# Mutations at the interface between a helical minibinder and ZapA

A phenylalanine sits on a helix of the cell division protein ZapA from Synergistales, one turn from a glutamate and close to a tyrosine on a strand. The starting minibinder lays two helices across this part of the target.

Target sequence: MIKVGMDEDKRTVELNLGGRHYNIKTSLDDETTRRVVEILQEAFSQTSNRLGQEERFLLTSLHLAYNMVFLERRLQDALKDTEG

Starting binder sequence: MSEDERRRIIKLIRRSARLQVEILKRLIKKTGDPEVKKALKAQKEQVVYVTYFIISVARQSRD

Backbone model:
């Protein structure tokens, strides 16, 4: 449906974070964009709404990094159990 | 918030993304199952895309 091309066919996607609207240009297909927006909105919603928006963006990124470290350990354990 | 503080925040966000990508590369190397490997590669791409969106938003945050 949507053609993905490097720098040839970008469209604008609207993103709502903390009640503010942002416009982001991307060449990602619709399915991938939905997943990216969902991930971002979920992680952002877990940050304190008492913080400034930029601090919330940083914490969103750090939260995802912490979850990745935790997931790495769980996946390594699961892979060893399957192979063992 | 000052322009310098915004730039520092964006640099930290990029560092977080690099860590996430490095973790995924290690997991991909350790995985023998092709379906798990495919999913990890897709997740690595999602980290890149999510980080691009976060940085784009951070640059627009004056309003």
């Amino acid at each position: 449906m949507i053609k993905v091309g490097m720098d040839e066919d970008k469209r604008t996607v609207e993103l709502n974070l903390g009640g503010r609207h942002y416009n982001i240009k991307t060449s990602l297909d619709d399915e991938t964009t939905r997943r990216v927006v969902e991930i971002l909105q979920e992680a952002f919603s877990q940050t304190s709404n008492r913080l400034g928006q930029e601090e919330r963006f940083l914490l969103t990124s750090l939260h995802l990094a912490y979850n990745m470290v935790f997931l790495e350990r769980r996946l390594q354990d699961a892979l060893k159990d399957t192979e063992g | 918030m000052s322009e310098d503080e915004r730039r520092r925040i964006i640099k930290l966000i990029r560092r977080s993304a690099r860590l996430q990508v490095e973790i995924l590369k290690r997991l991909i190397k350790k995985t023998g199952d092709p379906e798990v490997k495919k999913a990890l590669k897709a997740q690595k791409e999602q980290v890149v895309y999510v980080t691009y969106f976060i940085i784009s938003v951070a640059r627009q945050s004056r309003d």

All structures and binding effects here are model predictions, and experiments might show something different. Each mutant is made from, and compared with, the incumbent, the best design up to that point.

## Q46R

Binder Q46, on the second helix, rests against target I39. It seems from the prediction that the Q46R mutant binds less strongly than the incumbent. No reliable pose emerges, but the added positive charge may be unwelcome near target R35.

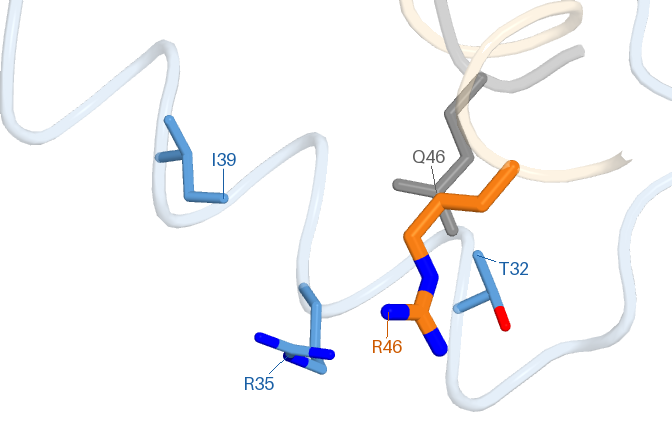
Q46R beside target T32, R35 and I39, with the old side chain gray, the new one orange and target residues blue. Only one of the repeated predictions is pictured each time, with dashes for its possible hydrogen bonds; the text follows the consensus of the predictions, so the two can differ.

## R6K + Q20E

On the binder's first helix, R6 forms a salt bridge with target E54, and Q20 touches target L64, A65 and M68. Against the target, R6K + Q20E is predicted to perform worse than the incumbent. Its placement is uncertain; burying a carboxylate among nonpolar residues is one plausible cost.

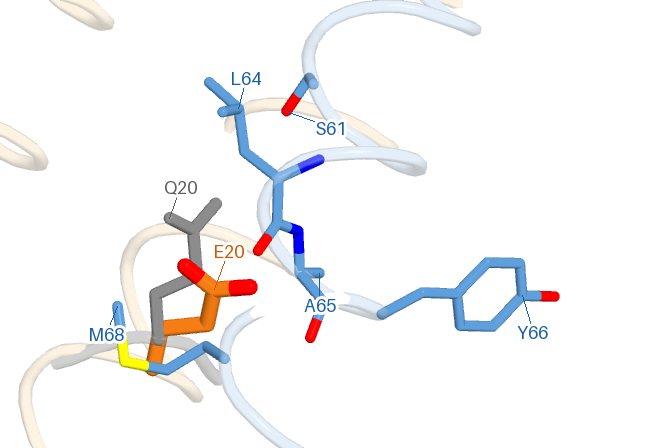
Q20E, overlaid on the earlier pose, near target L64, A65 and M68.

## R6W + Q20R + Y49F

Binder R6 and Q20 change again, along with Y49, which contacts target L28, T32 and V36. Seemingly, this mutant's computed affinity is lower than the incumbent's. It has no dependable pose, and although tryptophan cannot keep the salt bridge, any of the mutations could be responsible.

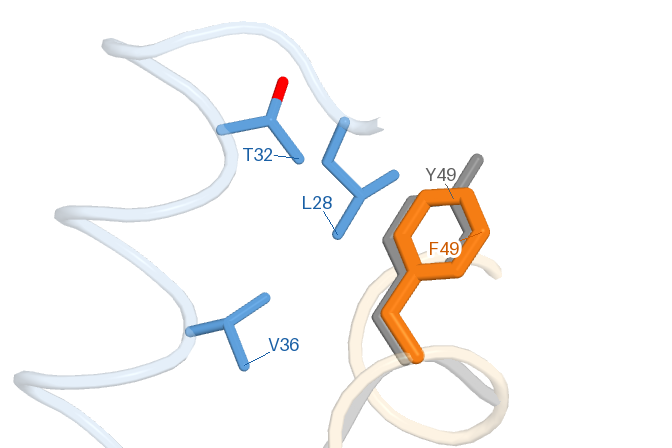
Y49F, overlaid on the earlier pose, with target L28, T32 and V36.

## L27V + Q60F

Binder L27 lies against target E72 and L75, while Q60 touches target Y22 and hydrogen-bonds to the backbone of N23. If L27V + Q60F were made, binding would be expected to suffer. The pose is unresolved, but valine's shorter reach and phenylalanine's inability to make that hydrogen bond could both contribute.

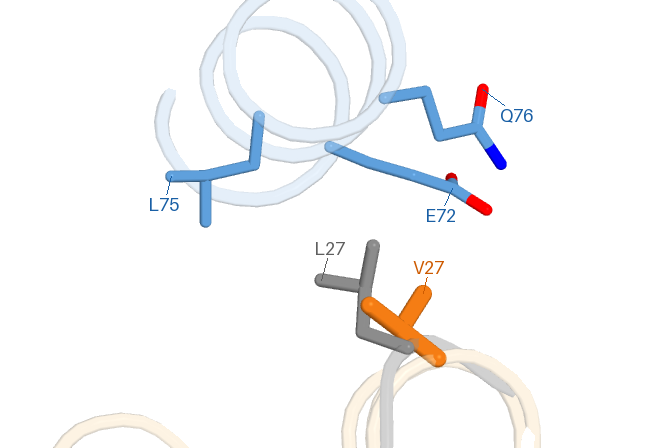
L27V, overlaid on the earlier pose, with target E72, L75 and Q76.

## S61M

Binder S61, at the end of the second helix, hydrogen-bonds to target E54. The predicted effect of S61M on affinity is beneficial, and the mutant becomes the incumbent.

Methionine reaches target Y22, Q53, E54 and F57, and its flexible, nonpolar chain probably fills this partly aromatic site better than serine can. The whole binder also shifts. Its R6 loses the salt bridge, its I9 moves from target E54 to target S61 and L62, and its I13 gains target A65.

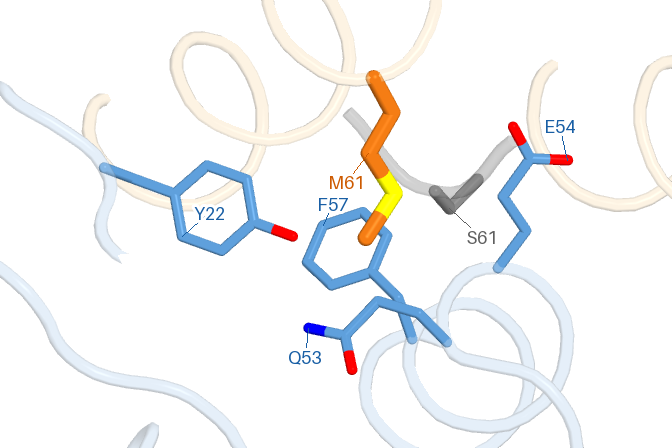
S61M among target Y22, Q53, E54 and F57, with the old binder overlaid on the new pose.

## S16W + I23H

In the new pose, binder S16 hydrogen-bonds to target E72 and the M68 backbone, and I23 meets target L75, Q76 and L79. It seems that S16W + I23H, as modelled, binds less strongly than the incumbent. The pose moves again, with tryptophan on target A65, M68 and V69 and histidine hydrogen-bonded to E72 and Q76. These contacts apparently do not repay the loss of serine's bonds and isoleucine's packing.

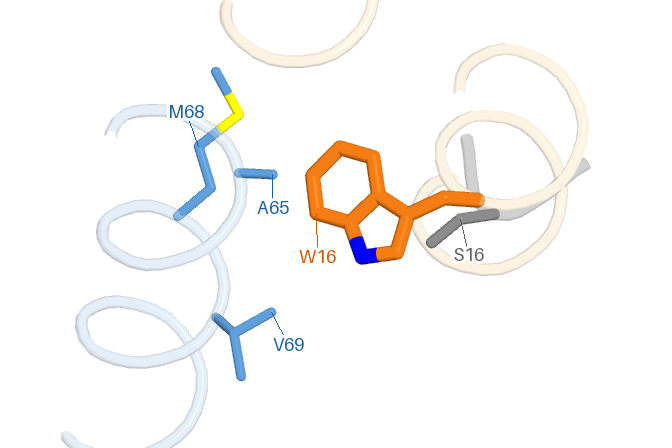
S16W near target A65, M68 and V69, with the old binder overlaid on the new pose.

## L12F + A42Q + V57Y

Binder L12 contacts target V69, A42 grazes target R35, and V57 sits against target Y22 and F57. This mutant is predicted to perform far worse than the incumbent. It cannot be placed with confidence; every substitution adds bulk, so crowding is a reasonable suspicion.

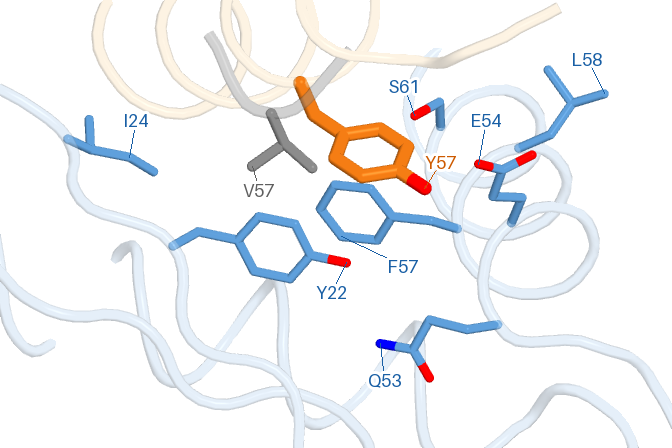
V57Y with nearby target residues, including Y22, I24 and F57.

## Q20E

Binder Q20 now hydrogen-bonds to the backbone of target M68 and lies against L71, E72 and L75. With Q20E alone, computed affinity appears far lower than the incumbent's. No convincing pose results. Glutamate cannot donate a hydrogen bond to a backbone carbonyl, and it probably repels target E72.

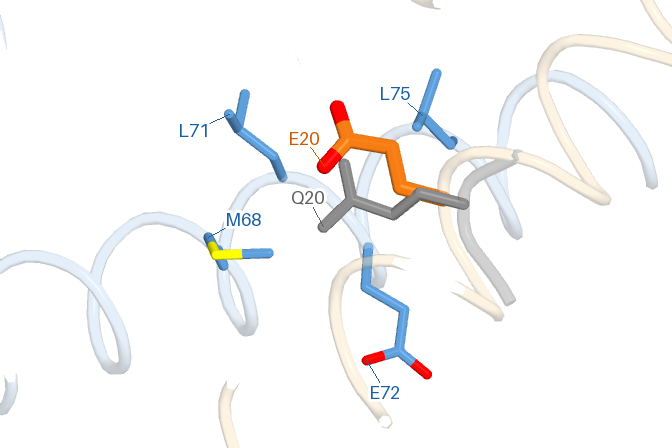
Q20E, overlaid on the earlier pose, with target M68, L71, E72 and L75.

## L24Y + Q46L + F53N

Binder L24 touches target L75, Q46 touches target I39, and F53 covers target I24, V36 and L40. If these mutations were made, predicted binding would be severely compromised. The complex is poorly defined. Removing an aromatic ring from a hydrophobic patch is a likely cost, though it is not tested alone.

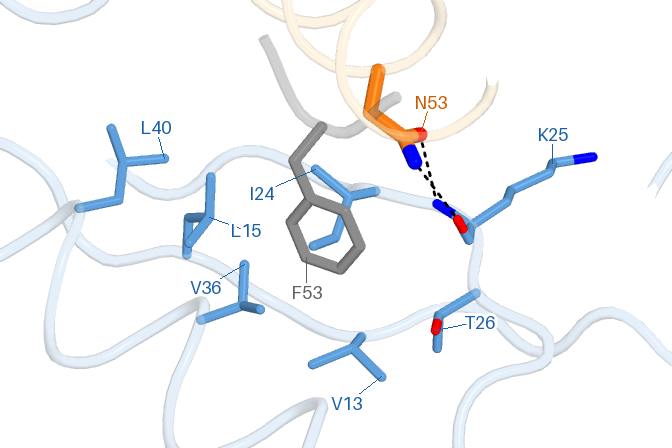
F53N facing target residues that include V13, I24, V36 and L40.

## S16A + I54V

Binder S16 bonds to target M68 and E72, and I54 nestles against target L40 and L64. The modelled effect of S16A + I54V on affinity is strongly detrimental. Alanine only brushes target A65, and valine contacts target F57 instead. Lost hydrogen bonds, reduced hydrophobic packing or both may explain the drop.

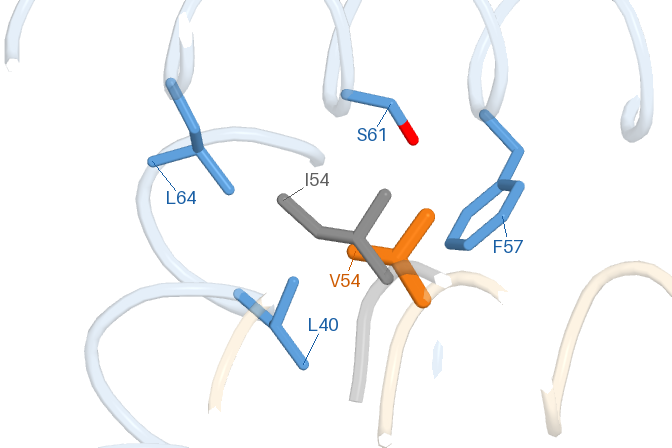
I54V with target L40, F57, S61 and L64.

## Q60H

Binder Q60 lies along target Y22 and bonds to the N23 backbone. It seems from the model that the Q60H mutant binds far less strongly than the incumbent. No trustworthy pose is available, but a rigid imidazole may be unable to reach the strand's edge as glutamine does.

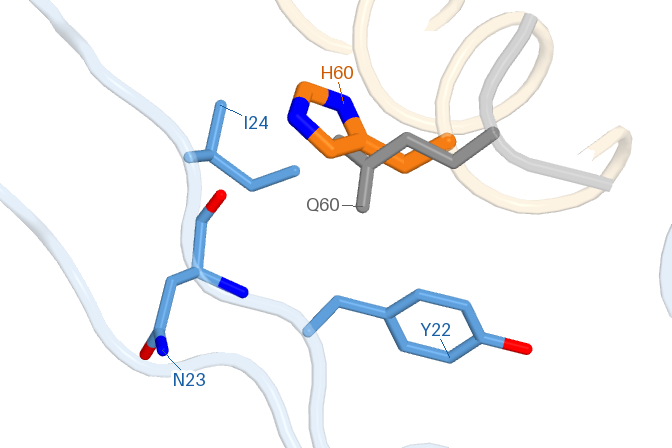
Q60H beside target Y22, N23 and I24.

## R6I + E45I + M61R

Binder R6 now only skims target L58. Binder E45 contacts target L28 and T32 near the like-charged D29, and M61 occupies the site between target Y22 and F57. Against the target, this mutant is predicted to perform far better, and it replaces the incumbent.

The new I6 settles on target F57 and L58, I45 makes only light contact, and R61 forms a salt bridge with target E54. Added packing, relief of repulsion and charge pairing are all plausible contributors.

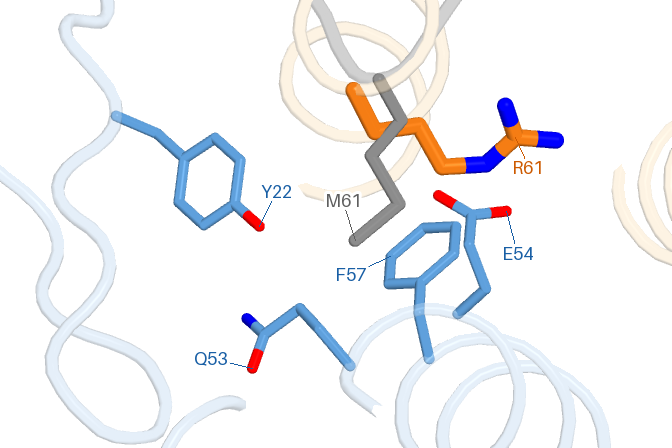
M61R among target Y22, Q53, E54 and F57.

## R26K + Y49N

Binder R26 touches target L79 and pairs with E83, while Y49 leans on target L28. Seemingly, the predicted affinity of R26K + Y49N is far lower than the incumbent's. The pose is uncertain, so weaker charge pairing and lost aromatic packing remain conjectures.

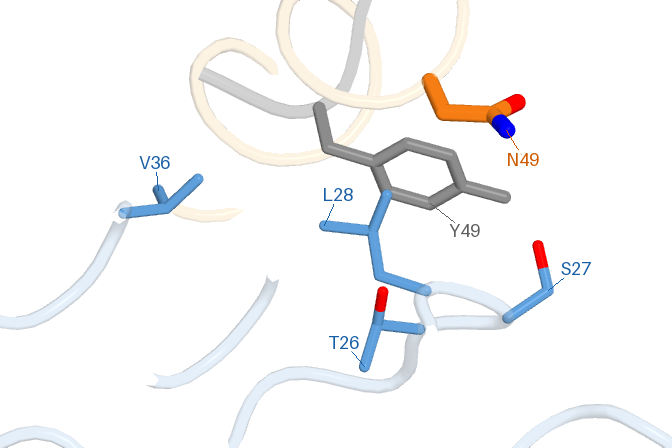
Y49N near target T26, S27, L28 and V36.

## Y49N + Y52D + I54V

Binder Y49 contacts target L28, Y52 meets target I24 and bonds to the K25 backbone, and I54 touches target L40, F57, S61 and L64. If all were mutated in this way, binding would be expected to weaken greatly. No stable placement is found, perhaps because so much nonpolar surface leaves the second helix.

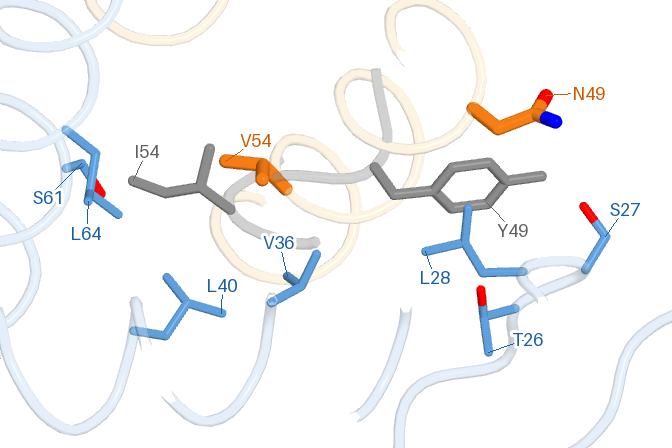
I54V and Y49N with target residues including L28, V36, L40 and L64.

## I9V + R61M

Binder I9 rests on target S61 and L62, and R61 pairs with target E54. The computed effect of I9V + R61M on affinity is beneficial, and both mutations are carried forward.

Valine keeps the same partners, methionine regains target Y22 and Q53, and binder Q46 gains a hydrogen bond to target R35. The salt bridge thus appears dispensable. Broader packing may outweigh it, although valine's share of the gain is unknown.

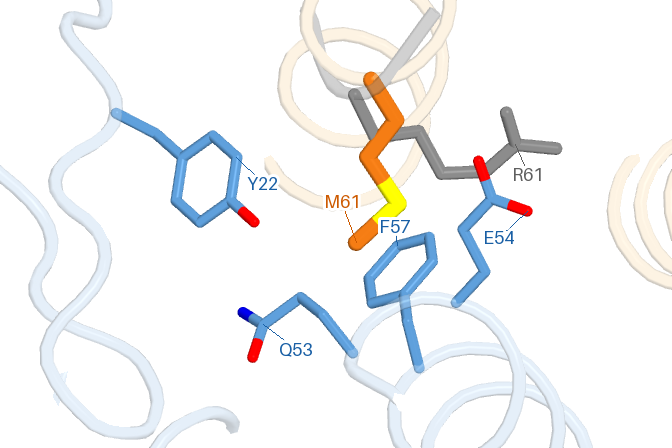
R61M among target Y22, Q53, E54 and F57.

## A58L

Binder A58 makes only glancing contact with target F57. It seems that the A58L mutant, as modelled, binds far less strongly than the incumbent. Leucine does reach F57, but binder I6 loses target F57 and L58, and binder E5 loses L58. The larger side chain probably displaces the start of the first helix.

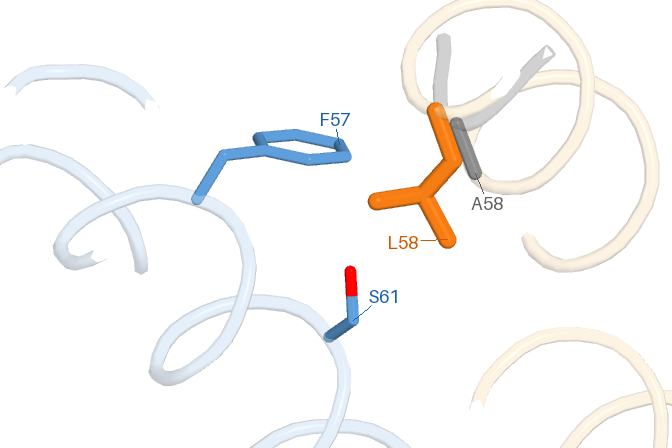
A58L beside target F57 and S61.

## S16A + R26K + Y49D

Binder S16 bonds to target M68 and E72, R26 touches target L79, and Y49 covers target L28. This mutant is predicted to perform far worse than the incumbent. Neither alanine nor lysine holds a steady contact, and aspartate remains against the nonpolar L28; each change could plausibly cost binding.

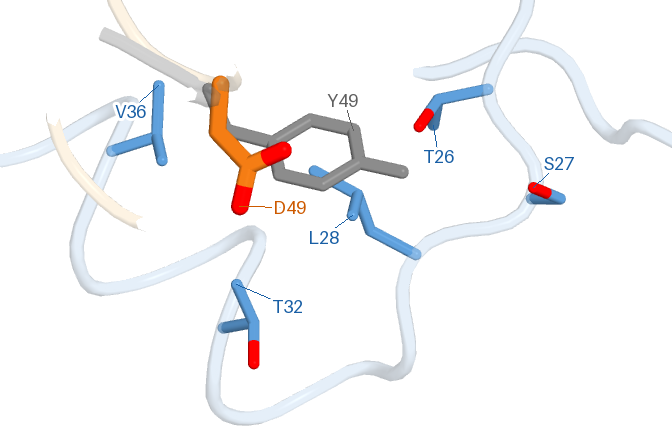
Y49D with target residues including L28, T32 and V36.

## S56E

Binder S56 touches target I24. The computed affinity of S56E appears about the same as that of the incumbent, which is retained. Glutamate keeps the contact, perhaps leaving its charge exposed to solvent.

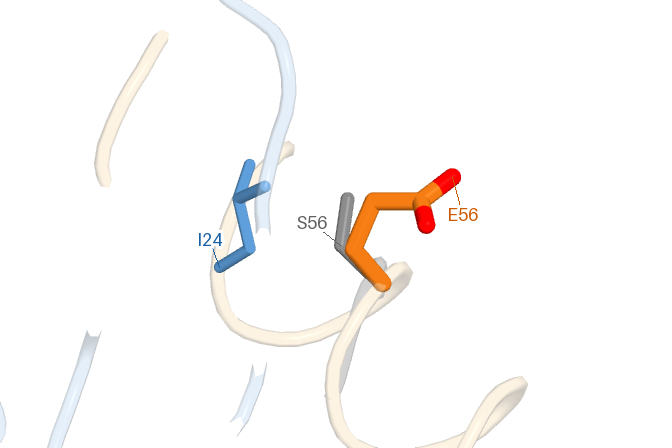
S56E beside target I24.

## What the predictions favor

The best design overall carries R6I + I9V + E45I + S61M. Its interface is confidently modelled, and it is predicted to bind far better than the starting design.

Final binder sequence: MSEDEIRRVIKLIRRSARLQVEILKRLIKKTGDPEVKKALKAQKIQVVYVTYFIISVARQMRD

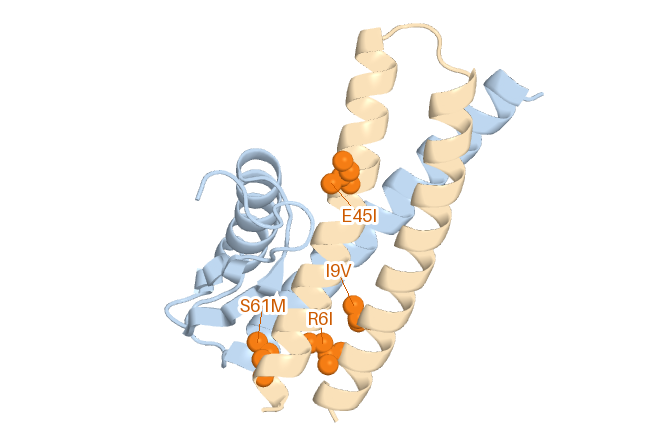
The final complex, with the target pale blue, the binder pale orange and side chains that differ from the start as orange spheres.

Around target F57, the predictions favor closely fitted nonpolar side chains: methionine at binder position 61, isoleucine at 6, valine at 57 and a small alanine at 58, where leucine is penalized. Along the second helix they favor keeping aromatic Y49, Y52 and F53 and aliphatic I54. Apart from positions 58 and 61, this evidence comes from combined mutations.

The predictions also favor neutral hydrogen-bonding residues facing the target's backbone, most clearly binder Q20 and Q60 and probably S16. They argue against an acid at binder position 20, histidine at 60, arginine at 46 and, more tentatively, an acid at 45 near target D29. Position 56 tolerates glutamate without predicted gain.